# Designing a minibinder against a DUF2750 protein

The target, a DUF2750 domain-containing protein from Chromatiaceae: MSAPLSASELSGVFSQPAPDRYTFFLTEATLQDKVWTLKGAGGFVTFSDEEGRDCFPFWPAPEFAEALANDDWSDCEAEPLALAVFMERWLTGMTRDGRLVAVFPAPDGSCIVMDPQTLLQDLEEERNQPD

The starting binder, 92 residues long: SASPAYREPTLDELLEMAREAMGEEGFKEIGKEILRLALEARERGDEELERRVRRIARKQGKYAFAMRHLVRIILQTEDPADLERVREVLRE

Modelled complex:
Amino acid sequence: MSAPLSASELSGVFSQPAPDRYTFFLTEATLQDKVWTLKGAGGFVTFSDEEGRDCFPFWPAPEFAEALANDDWSDCEAEPLALAVFMERWLTGMTRDGRLVAVFPAPDGSCIVMDPQTLLQDLEEERNQPD
Amino acid sequence: SASPAYREPTLDELLEMAREAMGEEGFKEIGKEILRLALEARERGDEELERRVRRIARKQGKYAFAMRHLVRIILQTEDPADLERVREVLRE
């Protein structure tokens, strides 16, 4: 996405089911060569799911991340990660540390939570689309 | 109801997601054919067919999530029960 998203564009994408937003994330991350997370004074945002698993959230554009910067995350700002850094350092490190990725959370709380290795393989496949 | 967060959906969960997304006729006509090609690629060790079926699964639009992960299970699982479950689905 080269231009800022309108409010209706944000709402339209957020209203898609979580599996569709997952596919949107893969496409946009590989197209824009970056992903976005939230960062506050205490570091990068995480949350625990109802089973106690540590989840790190990521979005395909800053406007989506910013829409989630409310309540407990109201002091956070969108932080870009170059796709290569995300894939090579973050996903690899999170796999080693036993942490999960929350892909494109929506305001209603829905998202696909995934093993970082699975997301890494999906991003590798998406990036290598000529194959 | 929940839009549950999944940690690695199970084979049966992915099959249900594919049926819901594609409808029963779409699953029967398109979904099963993709699964059959994945199984063939695995059984023959056919790397070119493997690449093609992975690409086909990614291009399924709103059901690409379920299809790409079903294809991955078929191509990579070490559990023979997964393959037998897929064969059962293909016989239905």
């Amino acid at each position: 996405m080269s231009a800022p998203l309108s409010a209706s564009e944000l709402s339209g994408v957020f209203s898609q089911p979580a599996p569709d937003r997952y596919t949107f994330f893969l496409t946009e991350a590989t197209l824009q060569d970056k992903v976005w997370t939230l960062k506050g004074a205490g570091g990068f945002v995480t949350f625990s799911d109802e089973e106690g698993r540590d989840c790190f959230p990521f979005w395909p554009a800053p406007e989506f991340a910013e829409a989630l910067a409310n309540d407990d995350w109201s002091d956070c700002e969108a932080e870009p990660l170059a796709l290569a850094v995300f894939m090579e350092r973050w996903l690899t490190g999170m796999t080693r540390d036993g942490r999960l990725v929350a892909v494109f959370p929506a305001p209603d709380g829905s998202c696909i939570v995934m093993d970082p290795q699975t997301l890494l393989q999906d991003l590798e496949e998406e990036r290598n689309q000529p194959d | 109801s929940a839009s549950p967060a999944y940690r690695e959906p199970t084979l049966d969960e992915l099959l249900e997601m594919a049926r819901e997304a594609m409808g029963e006729e779409g699953f029967k006509e398109i979904g099963k054919e993709i699964l059959r090609l994945a199984l063939e690629a695995r059984e023959r060790g056919d790397e070119e067919l493997e690449r093609r079926v992975r690409r086909i699964a990614r291009k399924q639009g709103k059901y690409a999530f379920a299809m790409r992960h079903l294809v991955r299970i078929i191509l990579q699982t070490e559990d023979p029960a997964d393959l037998e479950r897929v064969r059962e689905v293909l016989r239905e």

The binder's first strand pairs with the target's strand at Val113. Its fourth helix sets Phe65 against target Pro19, Tyr22, Ile112 and Met114, while binder arginines meet the target's acidic helix at Asp122, Glu125 and Glu126.

All structures and outcomes here are computed, not measured. Each candidate is compared with the baseline, the best design so far.

## R54Y+H69Y

Problem: Suppose R54Y+H69Y is present. Is the binder poorer?

Solution: Yes, it is predicted to be poorer, and cannot be placed reliably. Binder Arg54 pairs with target Glu125, and binder His69 hydrogen-bonds to target Asp122. Bulky, neutral tyrosines may suit these acids less well.

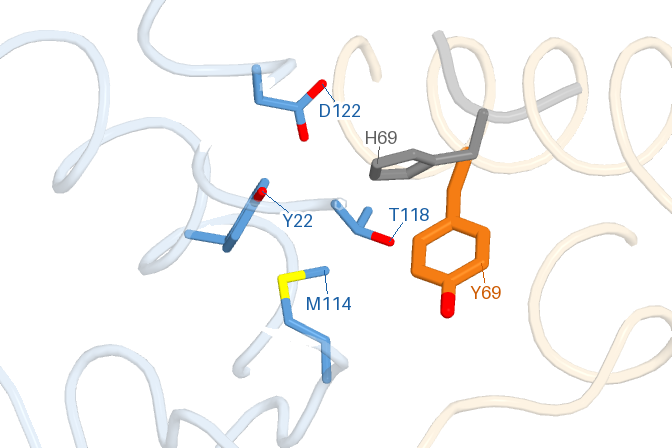
H69Y near target Tyr22 and Asp122, with the old side chain gray, the new orange and target residues blue. Throughout, dashed lines are the polar contacts of just the one model drawn; the text follows the consensus of the predictions, so the two can differ.

## E8M+K62S+R68K

Problem: Which binds more tightly, E8M+K62S+R68K or the baseline?

Solution: The baseline, by prediction; the candidate's placement is uncertain. Methionine cannot reproduce binder Glu8's hydrogen bond to target Thr118, and lysine may bridge target Asp122 and Glu126 less well than arginine. Binder Lys62 has little contact to lose.

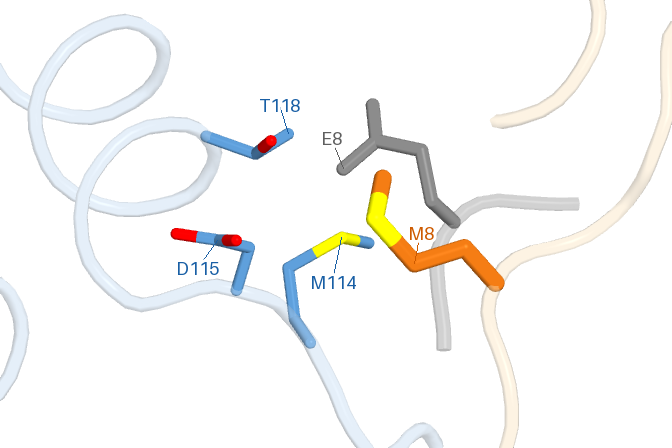
E8M, overlaid on the earlier pose, near target Asp115 and Thr118.

## E8T+F65L+R68Q

Problem: Is binding preserved, improved or reduced following E8T+F65L+R68Q?

Solution: Reduced, in the model, with no dependable placement. The binder shortens Glu8, shrinks Phe65 in its hydrophobic patch and neutralizes Arg68. Any of these could be responsible.

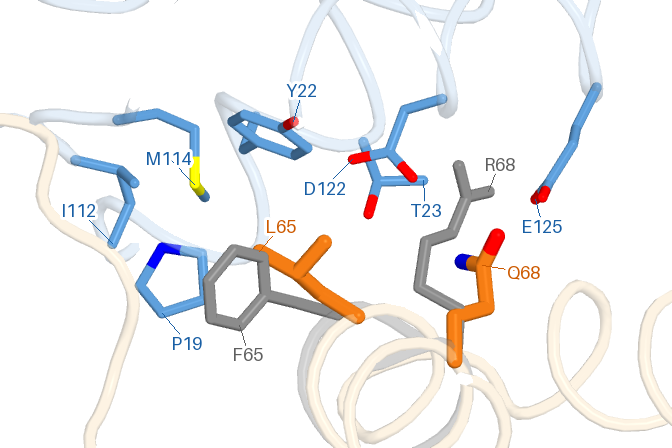
F65L+R68Q, overlaid on the earlier pose, near target Tyr22, Ile112 and Asp122.

## M17N+R58M

Problem: Does M17N+R58M make a better or a worse binder?

Solution: A worse one, computationally, with an unsettled position. Binder Met17 rests on target Pro19, a nonpolar contact that asparagine probably fills poorly. Binder Arg58, lying against target Glu125, also changes, so the cause stays open.

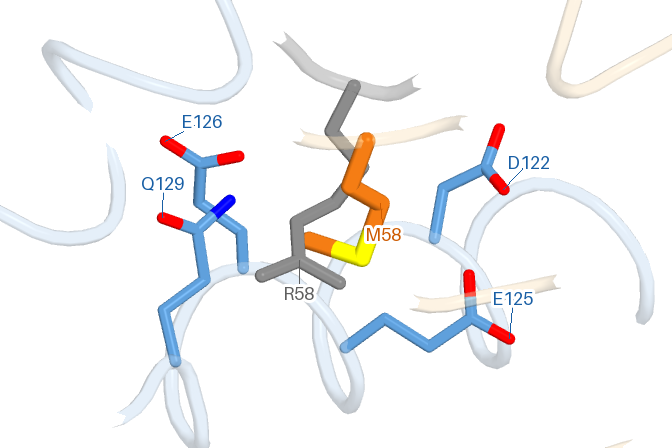
R58M near target Glu125, Glu126 and Gln129.

## R55H+K62R

Problem: Does R55H+K62R sacrifice binding strength?

Solution: No, predicted strength improves, and this becomes the baseline. Both positions only graze the target, before and after. Binder Lys59 gains a salt bridge to target Asp131, so the benefit may be indirect.

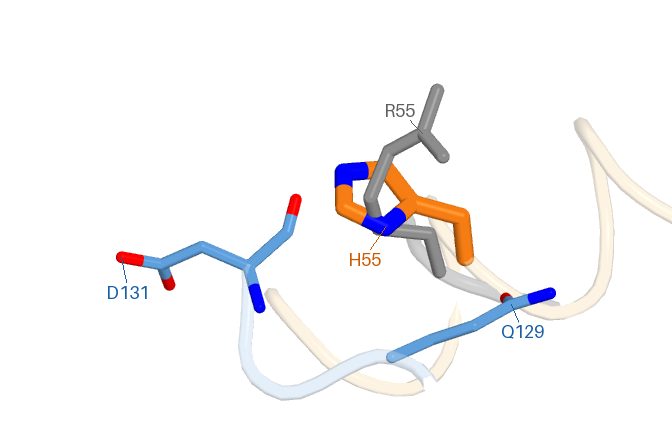
R55H near target Gln129 and Asp131.

## H69M+Q76R

Problem: In what direction, if any, does H69M+Q76R move binding?

Solution: Sharply downward in the prediction, leaving no trustworthy placement. Methionine cannot supply binder His69's hydrogen bond to target Asp122, and arginine may disturb the one from binder Gln76 to target Gln121.

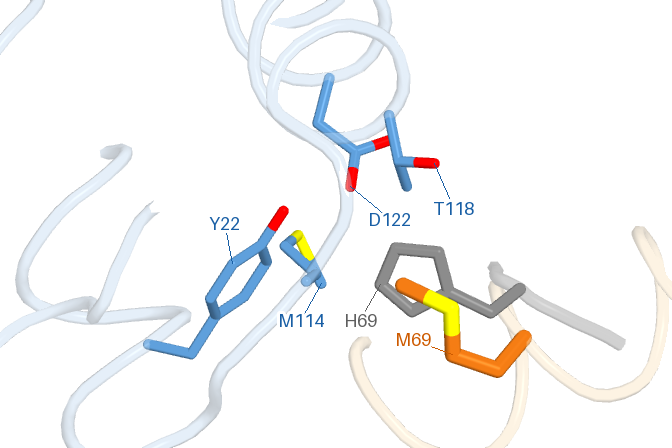
H69M near target Tyr22 and Asp122.

## S3W+P4L+R51E

Problem: Suppose we introduce S3W+P4L+R51E. Does binding suffer?

Solution: No, it is predicted to improve, and the edits stay. Binder Ser3 has no lasting contact, whereas tryptophan lies against target Phe47, Trp73, Pro105 and Gly109. Binder Leu4 has the backbone NH that proline lacks and hydrogen-bonds to target Gly109. The binder's new Glu51 also hydrogen-bonds to target Gln129. All could contribute.

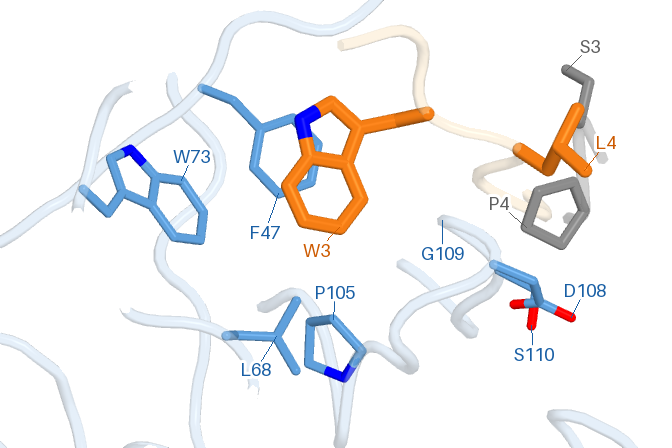
S3W+P4L near target Phe47, Trp73, Pro105 and Gly109.

## R7S+R68S+R72P

Problem: Between R7S+R68S+R72P and the baseline, which holds tighter?

Solution: The baseline, by a wide predicted margin; the candidate cannot be positioned with confidence. Removing binder Arg68 and Arg72 strips salt bridges from the target's acidic helix, and proline may distort the binder's own helix. Binder Arg7, against target Val113, goes too.

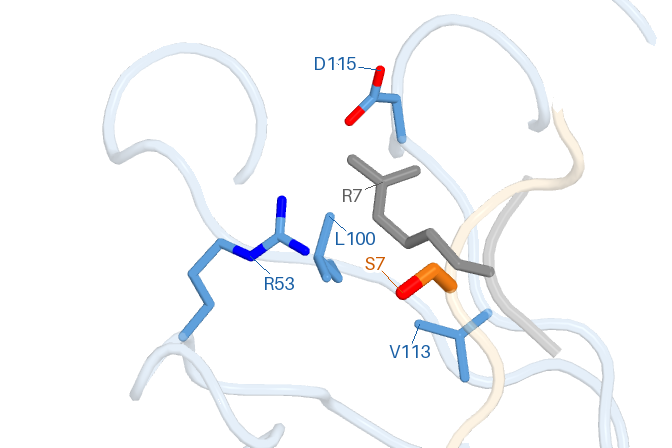
R7S near target Arg53 and Val113.

## A2K+Y6E

Problem: Is binding preserved, improved or reduced with A2K+Y6E?

Solution: Improved, by computation, giving a new baseline. Binder Glu6 keeps the backbone bonds to target Cys111 and Val113 but loses tyrosine's packing on target Ala18 and Ile112. Binder position 2 still just brushes target Gly109. These contacts do not explain the gain.

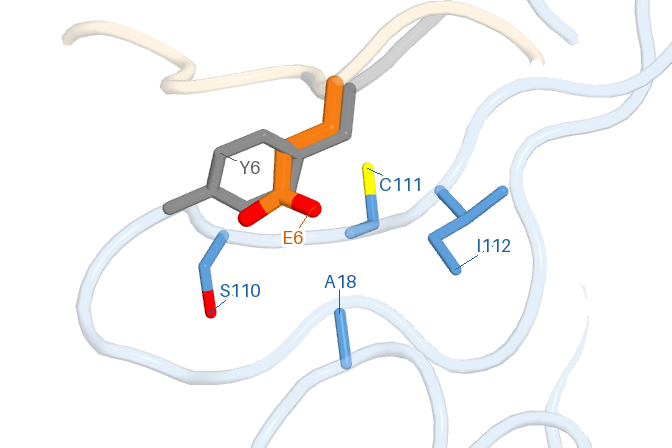
Y6E near target Ala18, Cys111 and Ile112.

## E6Y+E8K

Problem: Is the E6Y+E8K candidate a better or a worse binder?

Solution: A far worse one, as modelled. Binder Tyr6 keeps the strand pairing. Binder Lys8 gains a salt bridge with target Asp115 but loses glutamate's hydrogen bond to that residue's backbone, and the binder's fourth helix sheds contacts with target Gln121 and Asp122. Accepting a backbone hydrogen bond may matter more here than matching charges.

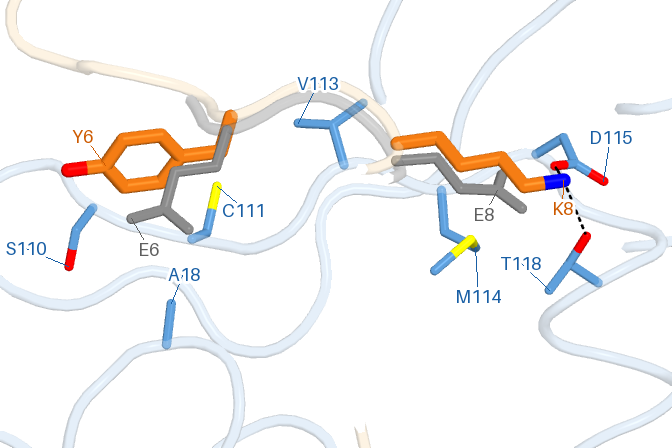
E6Y+E8K near target Cys111, Asp115 and Thr118.

## A5L+R58M

Problem: Does A5L+R58M cost binding strength?

Solution: No, computed strength rises, and both edits carry forward. Where alanine hardly reaches the target, binder Leu5 nestles against target Phe47, Asp49 and Val113. Binder Met58 gives up a salt bridge to target Glu126 but lies along Glu125, Glu126 and Gln129. R58M thus fares differently with different partners.

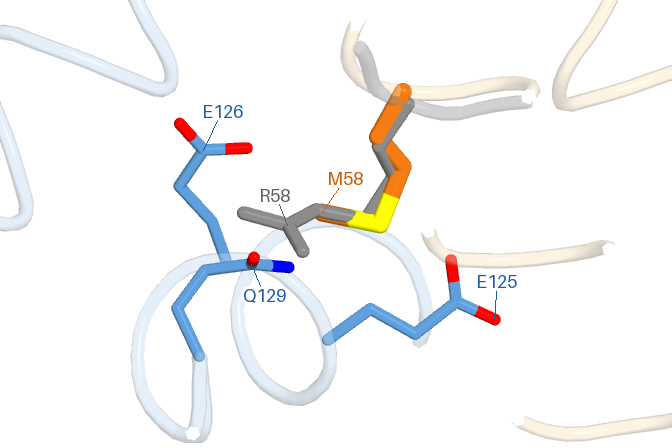
R58M near target Glu125, Glu126 and Gln129.

## I30R+M58R

Problem: Which way, if any, does I30R+M58R move binding?

Solution: Predicted binding stays put, and so does the baseline. Binder position 30 remains clear of the target, while Arg58 trades some packing for the salt bridge to target Glu126. Either long side chain seems to serve, suggesting that A5L drives the previous gain.

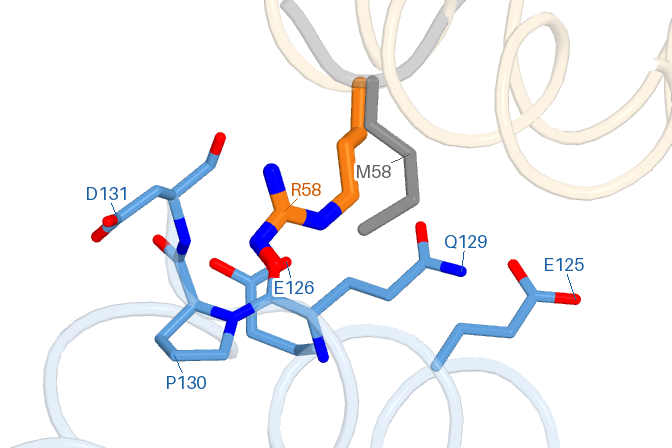
M58R near target Glu125, Glu126 and Gln129.

## W3R+L5W

Problem: Suppose the binder carries W3R+L5W. Is it poorer?

Solution: Yes, much poorer in the model. Binder Arg3 abandons tryptophan's hydrophobic patch for a salt bridge with target Glu50. Binder Trp5 misses target Phe47, and binder Leu4 loses its backbone bonds. The new charge pair apparently cannot repay those losses.

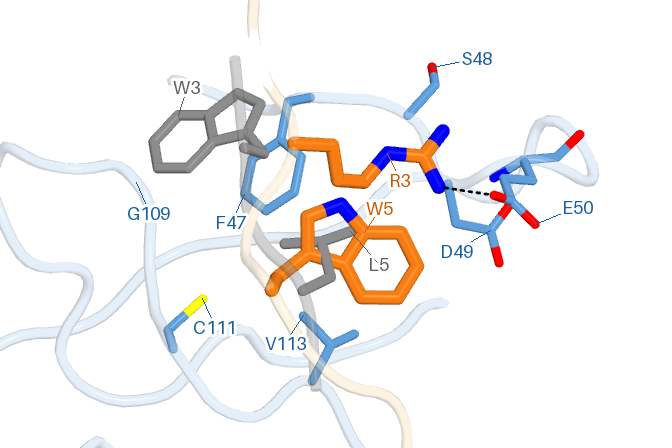
W3R+L5W near target Phe47, Glu50 and Val113.

## K2R+M58A+H69K

Problem: Which binds more tightly, the baseline or K2R+M58A+H69K?

Solution: The baseline is predicted to, by far. Binder Arg2 gains a hydrogen bond to target Asn70, and Lys69 a salt bridge to target Asp122. But binder Ala58 scarcely reaches the target's helix, histidine's packing disappears, and binder Glu8 loses its bonds to the target backbone. Close fit probably outweighs added charge.

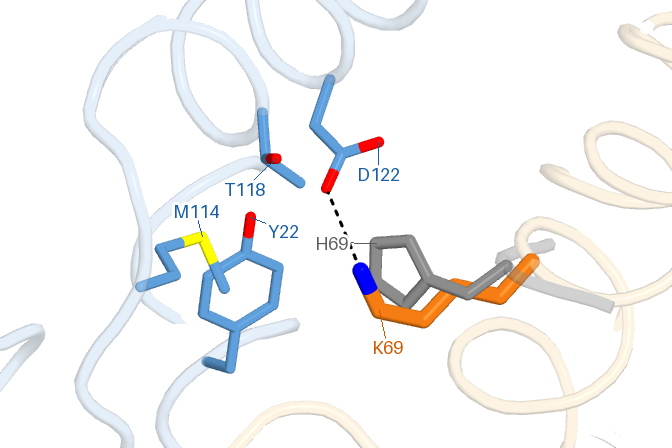
H69K near target Tyr22 and Asp122.

## R7Y+F65M

Problem: Does R7Y+F65M preserve, improve or reduce binding?

Solution: It reduces predicted binding. Binder Tyr7 adds contacts with target Asp49 and Val113, and Met65 touches the same residues as phenylalanine. Binder Arg68 loses its salt bridge to target Glu125. A rigid ring may fill position 65 better, but the contacts leave this unresolved.

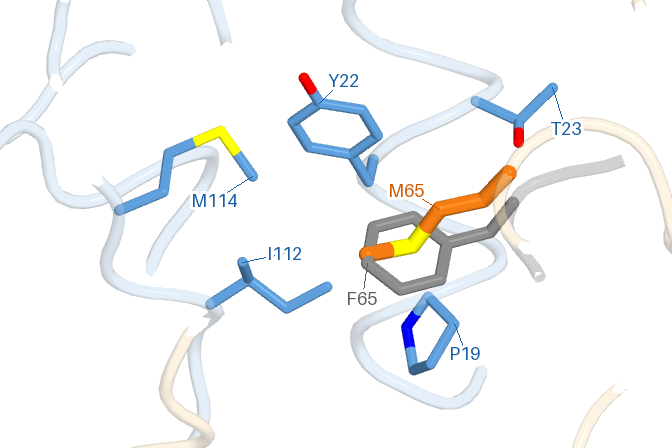
F65M near target Pro19, Tyr22 and Ile112.

## W3S+E6H

Problem: Does W3S+E6H leave us with a better or a worse binder?

Solution: A much worse one, by prediction. Binder Ser3 leaves the patch around target Phe47 uncovered, His6 loses the backbone bond to target Cys111, and Leu4 again comes unpaired. Tryptophan plausibly anchors this end of the strand.

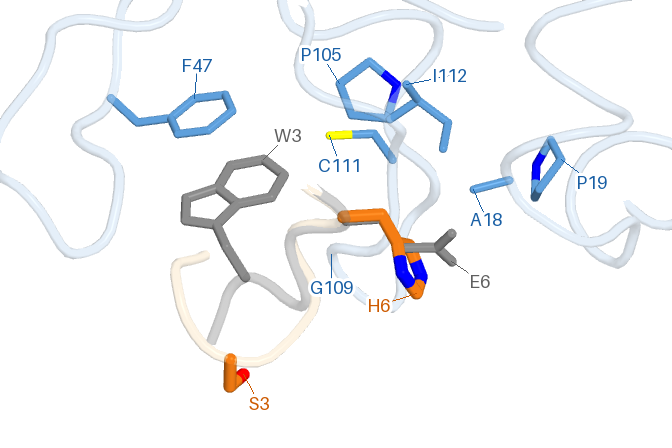
W3S+E6H near target Phe47, Pro105 and Cys111.

## E8H+R72N

Problem: Is binding strength sacrificed with E8H+R72N?

Solution: Yes, heavily in the computation, and the placement becomes unreliable. Histidine probably cannot copy binder Glu8's hydrogen bonds to target Thr118 and the Asp115 backbone. Asparagine lacks the charge with which binder Arg72 holds target Asp122 and Glu125.

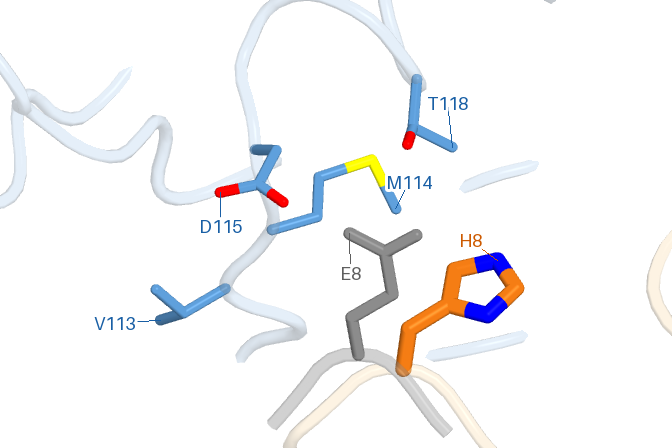
E8H near target Asp115 and Thr118.

## E6M+H55E

Problem: In what direction, if any, does E6M+H55E shift binding?

Solution: Upward, as modelled, and the edits are kept. Binder Met6 retains the strand pairing and contact with target Ile112 while reaching Pro19, a nonpolar neighbour suited to methionine. Binder Glu55 exchanges histidine's hydrogen bond to target Gln129 for packing on Pro130. Neither edit is tested alone.

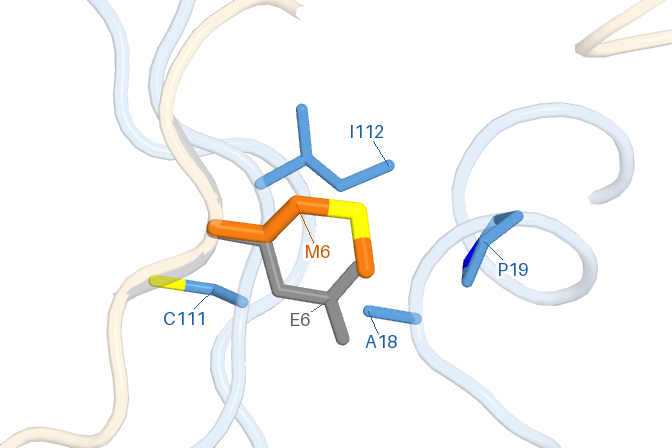
E6M near target Pro19 and Ile112.

## What this target wants

That last candidate is the best overall, predicted to bind far better than the start, with a confidently modelled interface. It carries A2K+S3W+P4L+A5L+Y6M+R51E+R55E+R58M+K62R.

Its sequence: SKWLLMREPTLDELLEMAREAMGEEGFKEIGKEILRLALEARERGDEELEERVREIAMKQGRYAFAMRHLVRIILQTEDPADLERVREVLRE

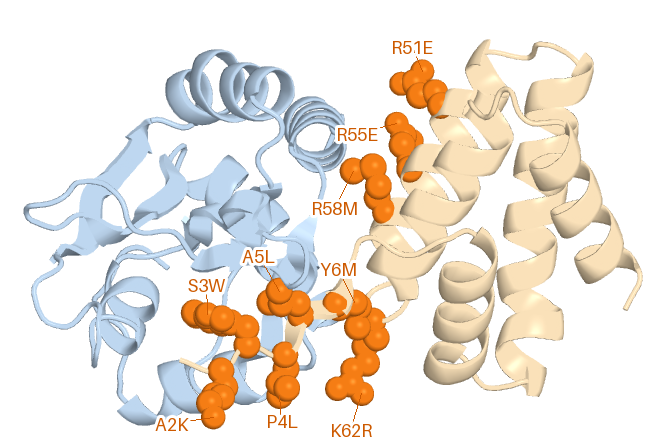
The final complex, with the target pale blue, the binder pale orange and side chains that differ from the start as orange spheres.

Because edits come in groups, individual preferences are inferences. The predictions favor a binder strand paired along target Gly109 to Val113, with Trp3 and Leu5 covering the surface around target Phe47, a free backbone NH at position 4, and flexible Met6 reaching target Pro19. Binder Glu8 supplies hydrogen bonds to target Thr118 and the Asp115 backbone; every candidate replacing it fares worse.

In the binder's helices, they favor Met17 and Phe65 on the hydrophobic surface around target Pro19. Facing the target's acidic helix, they favor Arg54, Arg68 and Arg72, compact hydrogen-bonding His69, and a long methionine or arginine at 58.

They disfavor removing the binder's tryptophan anchor, neutralizing its arginines at 54, 68 or 72, and trading close packing or backbone hydrogen bonds for a new salt bridge.